Interviewer: The target is a cytoplasmic protein from Desulfobacteraceae: MQRTKTITIGERDITIKELSVAQIRDMMDEMEKEKITTIDLLFPDSLPPVAIAGSTGISVKKLEEDFSPSELKQVIDGVENLNPFFANMMSRMAKIGEAVLKEKASTPPAVN

The starting minibinder is: GKEERIRELEAAIIRFAAGIVTRKAALATGKLSPGDALQTAIEIRQLMQSQWKDFWDLDLVEAS

Computed backbone of the complex, before any changes:
């Protein structure tokens, strides 16, 4: 069952829903083909805008038009809190990036 | 087989990570023009999204 949470930003109530498995699957199939948005550049370490839109029911265009960056940050945080698998995925990506960075900076892979 | 698919996805994930690290290092030099810095940031995010999809596929394969 999808969990929901309502947050208030200014005078606006936004209902945030946990994404279904089907929604996540569809987004993953689409995500590689999507153009990078301003939201992506403002929040490079957060979940993709299509996930925010799917969770809030607010289109990416409306997310860009109707919210300041600080307001959008609150929306994104709410979506991530309700969808913890996204946060887990981003943590895994960061860990691998650190490992790759250490390999490039420290030592050729001469020792296993 | 399932194990070969896992290895292919893990290899892709590492390749994307290397691309991300390299581009972040280029940004950190402070030597890129504003246009090149913007394009590099775009490329970093594109690589992250591809890596994220590969992580998703990996989790599905491992769970099957």
């Amino acid at each position: 069952m999808q969990r929901t949470k309502t947050i208030t930003i200014g005078e606006r109530d936004i209902t945030i829903k946990e994404l279904s498995v089907a929604q996540i699957r569809d987004m993953m199939d689409e995500m590689e083909k999507e153009k990078i948005t301003t939201i992506d550049l403002l929040f490079p370490d957060s979940l993709p805008p299509v996930a925010i839109a799917g969770s809030t029911g607010i289109s990416v265009k409306k997310l860009e038009e109707d919210f300041s960056p600080s307001e959008l940050k609150q929306v994104i945080d709410g979506v991530e809190n309700l969808n913890p698998f996204f946060a887990n995925m981003m943590s895994r990506m960061a860990k691998i990036g650190e490992a790759v960075l250490k390999e490039k900076a420290s030592t050729p892979p001469a020792v296993n | 087989g399932k194990e070969e698919r896992i290895r292919e996805l893990e290899a892709a994930i590492i390749r994307f990570a290397a691309g991300i690290v390299t581009r972040k290092a280029a940004l950190a030099t402070g030597k890129l023009s504003p246009g090149d810095a913007l394009q590099t940031a775009i490329e970093i995010r594109q690589l992250m999204q591809s890596q994220w999809k590969d992580f998703w596929d990996l989790d599905l394969v491992e769970a099957s």

Designer: Every structure here, and every gain, loss or tie, is computed rather than measured.

Interviewer: The first step is A18I/V21I/D59P. Binder A18 grazes target V100, V21 rests on G97, V100 and L101, and D59 forms a salt bridge with R92. Does the variant stick better?

Designer: No, predicted binding is far worse, and no reliable pose emerges. Proline may disturb the binder's second helix while removing the salt bridge, but the three effects can't be separated.

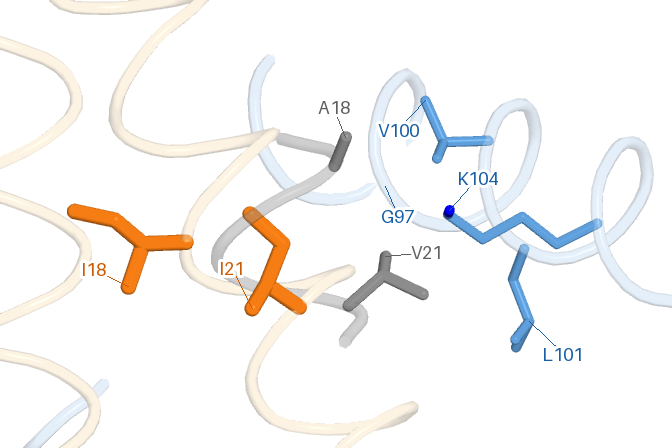
V21I and A18I are overlaid on the earlier pose near target V100 and L101, with old side chains gray, new ones orange and target residues blue. Here and below, any dashes link polar atoms that lie close in one sampled model; some don't hold up in repeat predictions, and the text doesn't count them.

Interviewer: Binder R45 pairs with target D40, W52 nestles among M28, M31, M89 and M93, and W56 lies against I24, R25, M28 and F85. Is R45L/W52I/W56F a downgrade?

Designer: Yes, a large predicted downgrade, without a trustworthy pose. Shrinking three interface residues together probably sacrifices too much contact.

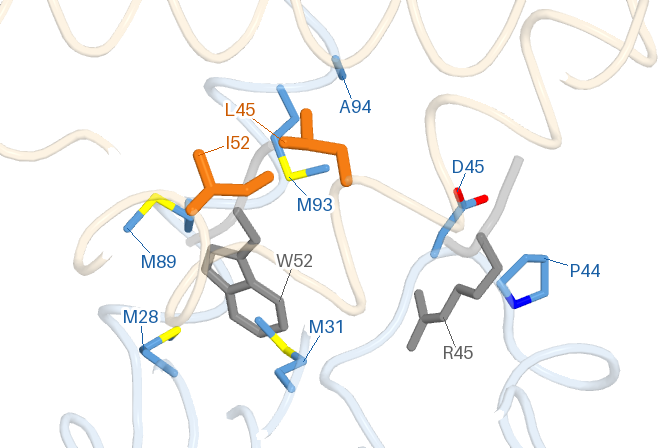
W52I and R45L are overlaid on the earlier pose near target M31, P44 and M93.

Interviewer: Binder A17 skims target I96 and V100, while L58 brushes R92, the partner of binder D59. Is A17I/L58H/D59L tighter or looser?

Designer: Much looser, by prediction, and the binder can't be placed reliably. Losing the charge pair may contribute.

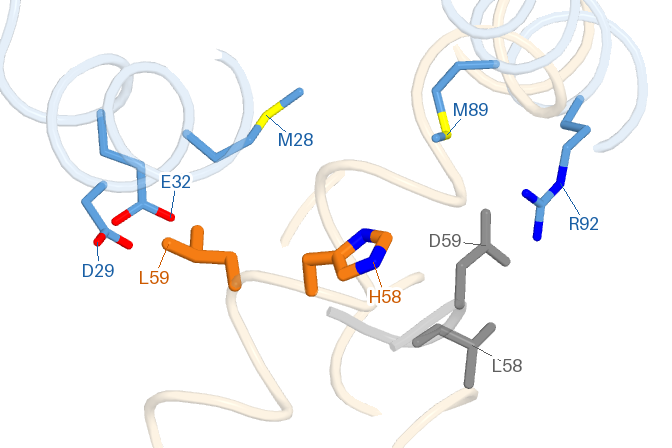
D59L and L58H are overlaid on the earlier pose near target R92.

Interviewer: Binder Q51 leans on target M93. Does Q51K improve binding?

Designer: No, computed binding falls sharply, leaving no dependable pose. A positive charge may be unwelcome beside that hydrophobic methionine.

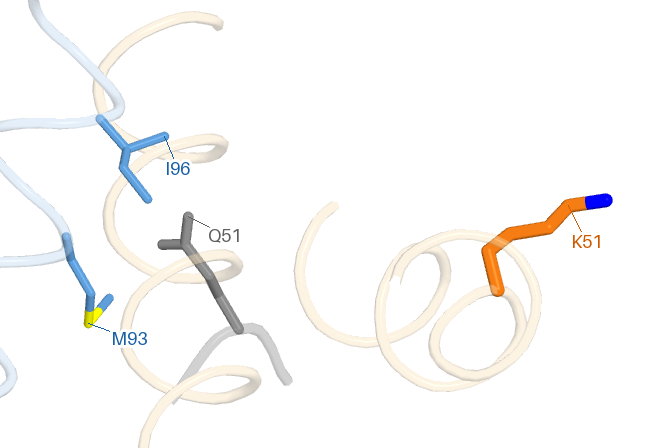
Q51K is overlaid on the earlier pose near target M93 and I96.

Interviewer: Binder S50 just reaches target E32, and F55 sits against M89, R92 and M93. Is S50K/F55W a setback?

Designer: Yes, a severe one in the prediction, with no convincing complex. Tryptophan may be too bulky there, though it isn't tested alone.

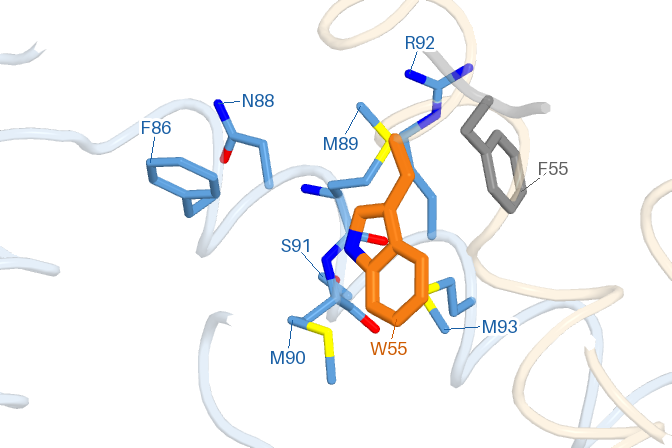
F55W is overlaid on the earlier pose near target M89, R92 and M93.

Interviewer: W56N replaces the binder tryptophan covering target I24, R25, M28 and F85. Tighter or looser?

Designer: Far looser, as modelled, and the pose is uncertain. A small, polar asparagine presumably can't cover this largely hydrophobic patch.

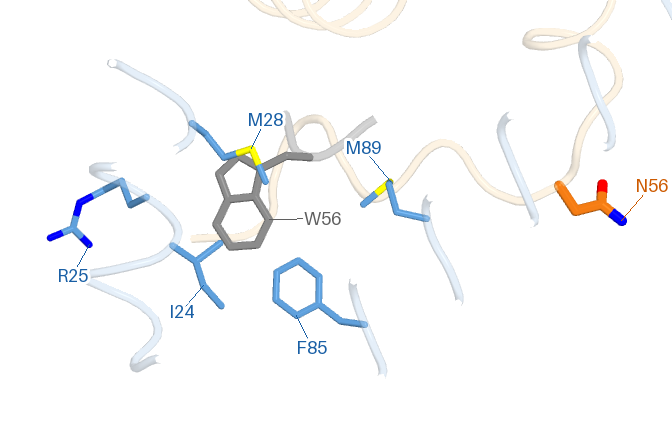
W56N is overlaid on the earlier pose near target I24, R25, M28 and F85.

Interviewer: S50R replaces the binder serine beside target E32. Does it stick better?

Designer: Yes, predicted binding improves, and this becomes the working design. The arginine itself hardly meets E32. Elsewhere, binder K24 gains a salt bridge to target D45, M48 reaches M90, and Q49 hydrogen-bonds to the E34 backbone, while some packing on target L41 and F86 goes. A positive charge may suit this acidic neighborhood, but its own contacts don't explain the gain.

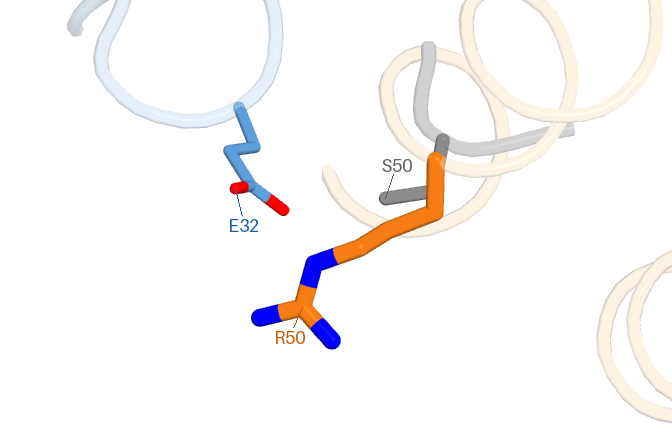
S50R is shown beside target E32.

Interviewer: Binder K24 now pairs with target D45, Q51 touches M93, and F55 meets M89, R92, M93 and I96. Is K24L/Q51G/F55V a downgrade?

Designer: Yes, a steep computed downgrade, with no credible pose. The missing charge, a flexible glycine within a helix and the lost ring could each contribute.

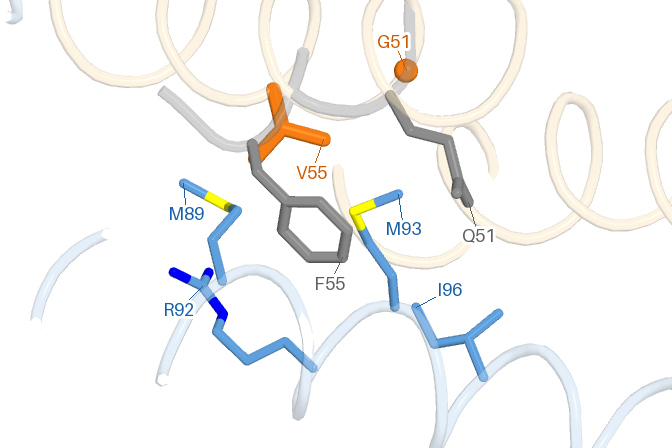
F55V and Q51G are overlaid on the earlier pose near target M89, M93 and I96.

Interviewer: A18V/L38Y/F55W changes that same phenylalanine, plus binder A18 and L38, which skim target V100 and L41 respectively. Tighter or looser?

Designer: Much looser in the prediction, with the placement unresolved. All three side chains grow, so crowding is plausible.

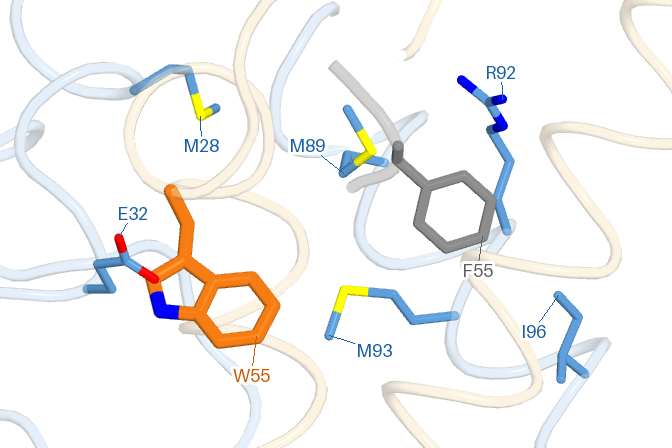
F55W is overlaid on the earlier pose near target M89, R92, M93 and I96.

Interviewer: Binder M48 lies against target M90 and M93. Does M48R help?

Designer: No, predicted binding stays roughly where it was, so the working design keeps methionine. Arginine holds on to target M93 and trades M90 for a salt bridge with D45, perhaps an even exchange.

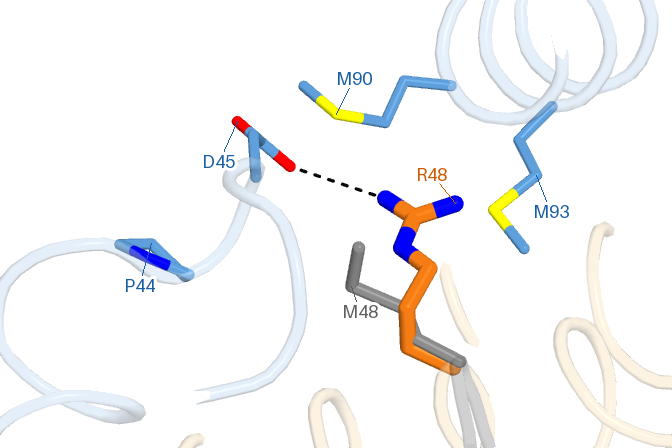
M48R is shown among target P44, D45, M90 and M93.

Interviewer: Binder I42 rests on target I36, and F55 on the helix carrying M89 and M93. Should I42V/F55A count as a downgrade?

Designer: Yes, a large one by computation, without a reliable pose. Both substitutions remove hydrophobic surface, probably leaving the interface underfilled.

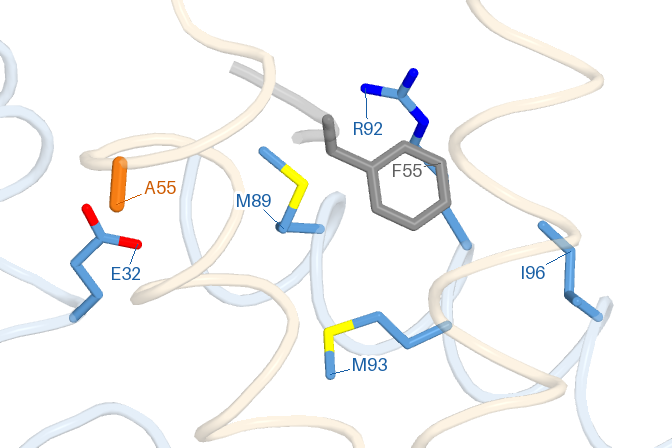
F55A is overlaid on the earlier pose near target M89, R92 and M93.

Interviewer: V21L/F55Y alters that ring again, along with binder V21, which faces target G97, V100 and L101. Tighter or looser?

Designer: Far looser, as predicted, and no clear pose forms. Leucine may fit poorly against the target helix, or tyrosine's hydroxyl may be costly to bury.

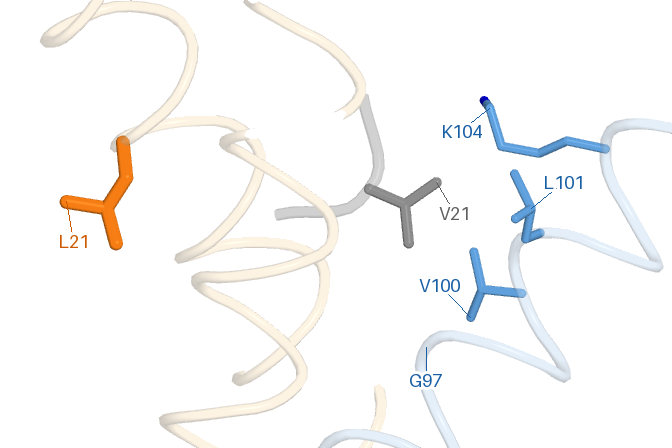
V21L is overlaid on the earlier pose near target G97, V100 and L101.

Interviewer: I42E replaces the binder isoleucine touching target I36. Does binding improve?

Designer: No, it is expected to be much worse, with no trustworthy complex. Glutamate likely pays a price for shedding water beside a hydrophobic loop residue.

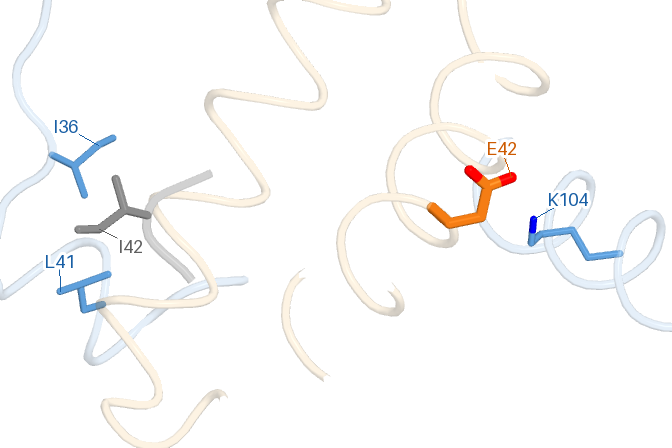
I42E is overlaid on the earlier pose near target I36 and L41.

Interviewer: Binder A41 grazes target L41. Binder R45 pairs with target D40 and hydrogen-bonds to the backbone of P44, S46 and L47, while binder M48 meets M90 and M93. Is A41K/R45V/M48R a downgrade?

Designer: No, a predicted upgrade, and all three enter the working design. Binder K41 still only grazes target L41, and V45 sits against I36 and D40. Binder R48 hydrogen-bonds to the backbone of target P44 and D45 while touching M93. Since M48R alone is neutral, arginine may take over this loop better once R45 is gone, though no single substitution can claim the gain.

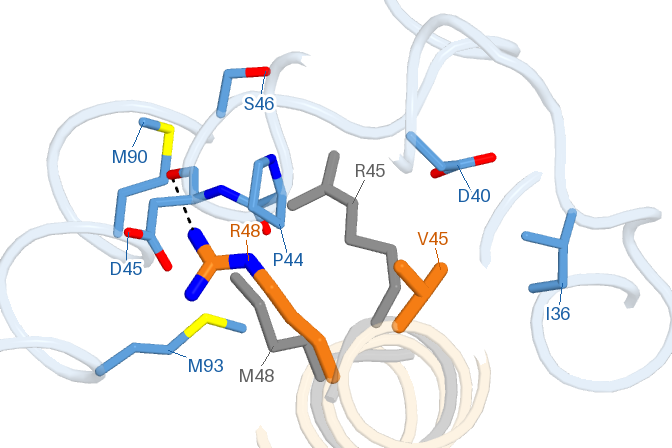
R45V and M48R are shown near target I36, D40, P44, D45 and M93.

Interviewer: Binder F55 now contacts target M89, R92 and M93. Is F55L tighter or looser?

Designer: Neither; computed affinity is about the same, and phenylalanine stays. Leucine keeps both methionines but misses R92, and binder R48 loses its backbone hydrogen bonds. An aromatic ring seems dispensable if enough hydrophobic bulk remains.

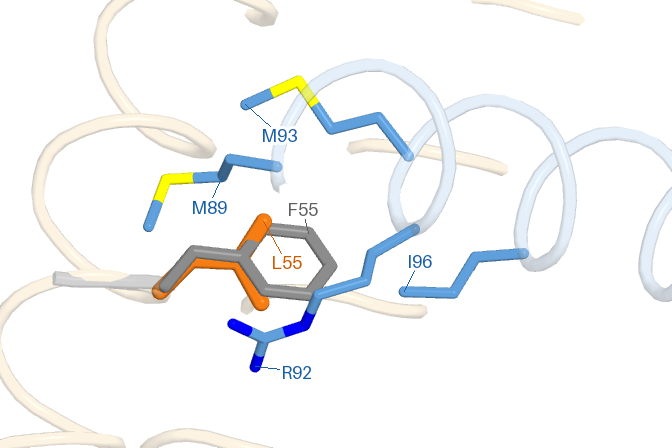
F55L is shown beside target M89, R92, M93 and I96.

Interviewer: Binder A18 scarcely reaches target V100, while W52 is surrounded by M28, M31, P48, F86, M89, M90 and M93. Does A18D/W52M stick better?

Designer: Yes, modelled binding improves, and the working design takes both. Binder D18 forms a salt bridge with target K104, and M52 keeps P48, M89, M90 and M93. The new charge pair may help, or flexible methionine may settle more comfortably into the pocket; neither is tested alone.

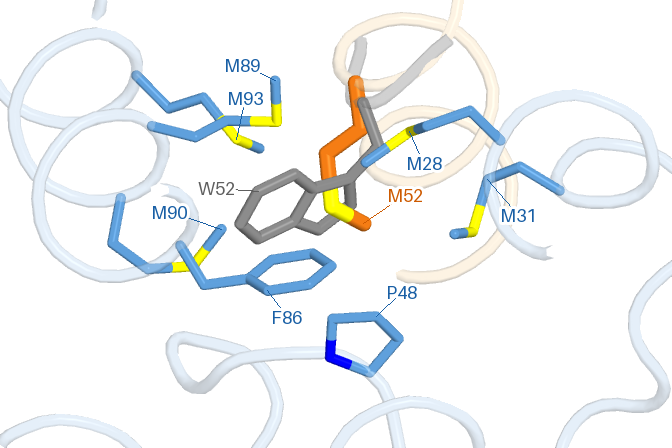
W52M is shown among target M28, M31, P48, M89, M90 and M93.

Interviewer: Binder R48 now has a salt bridge to target D45 as well as its backbone hydrogen bonds. Is the reversion R48M a downgrade?

Designer: No, essentially a lateral move in the prediction, so arginine stays. Methionine loses the polar bonds but touches target P44 and M93, and binder I13 and A17 pick up target I96. That packing may compensate.

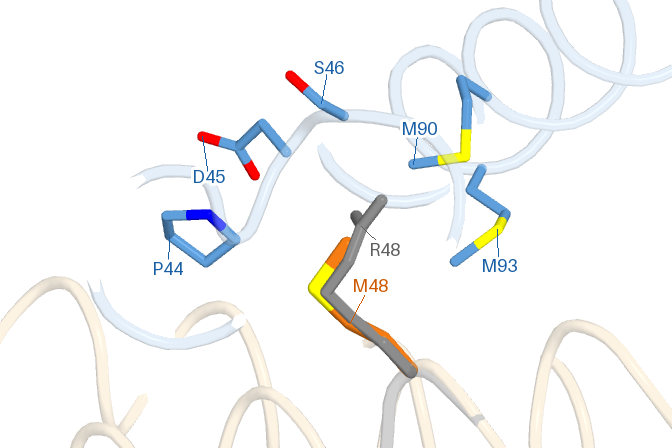
R48M is shown near target P44, D45 and M93.

Interviewer: Binder V45 touches target I36 and D40, Q49 meets M31 and the E34 backbone, and M52 occupies the methionine-rich pocket. Is V45R/Q49W/M52E tighter or looser?

Designer: Much looser by prediction, with no dependable pose. Burying glutamate is a likely cost, but the bulky tryptophan or neighboring arginines at binder positions 45 and 48 could also matter.

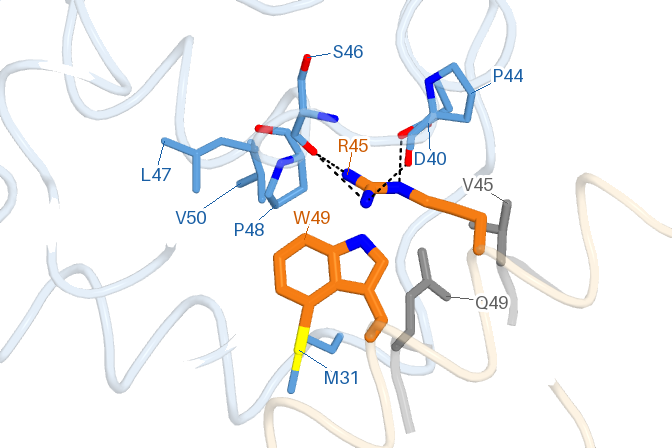
V45R and Q49W are overlaid on the earlier pose near target M31, D40 and P44.

Interviewer: Binder V21 rests on target G97, V100, L101 and K104, and I42 on I36. Does V21P/I42L improve binding?

Designer: No, computed binding is far worse. Binder P21 retains only target G97 and L101, L42 still meets I36, and R48 loses a hydrogen bond to D45. Proline may distort the first helix, though its effect isn't isolated.

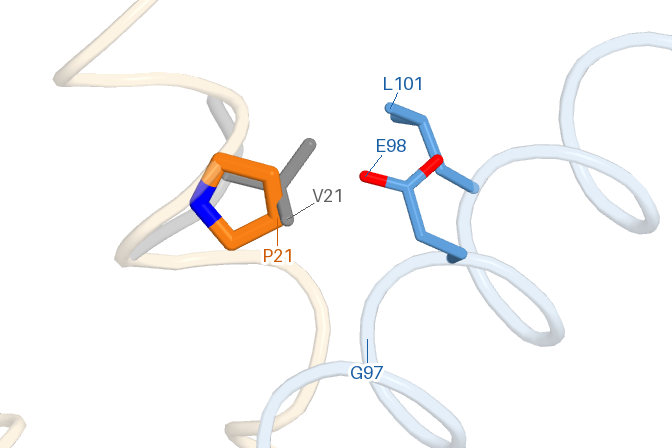
V21P is shown near target G97 and L101, with the old binder overlaid on the new pose.

Interviewer: Which design comes out best?

Designer: The one carrying A18D/A41K/R45V/M48R/S50R/W52M, predicted to be far better than the start, with a confidently modelled interface: GKEERIRELEAAIIRFADGIVTRKAALATGKLSPGDALQTKIEIVQLRQRQMKDFWDLDLVEAS

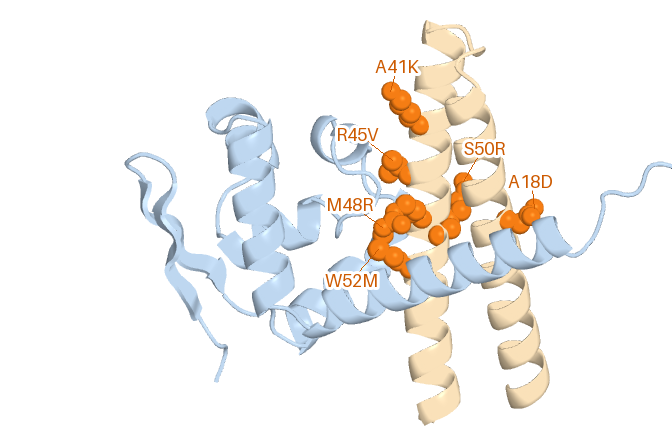
The whole final complex is shown with the target pale blue, the binder pale orange and side chains that differ from the start as orange spheres.

Interviewer: What does this target want from a binder?

Designer: The predictions favor a hydrophobic face on the binder's second helix, set against the target's methionine-rich helices: a large ring at W56, methionine at 52, and phenylalanine or leucine at 55. Binder V21 and I42 extend that face to target V100 and I36.

Around it, they favor complementary charges: binder D18 with target K104, binder K24 and R48 with target D45, binder R50 near target E32, and binder D59 with target R92. Methionine serves about as well at 48.

They disfavor lysine at binder position 51, glutamate at 42 and asparagine at 56. Less certainly, because these come with other substitutions, they argue against prolines in the helices and against either enlarging position 55 or shrinking it below leucine.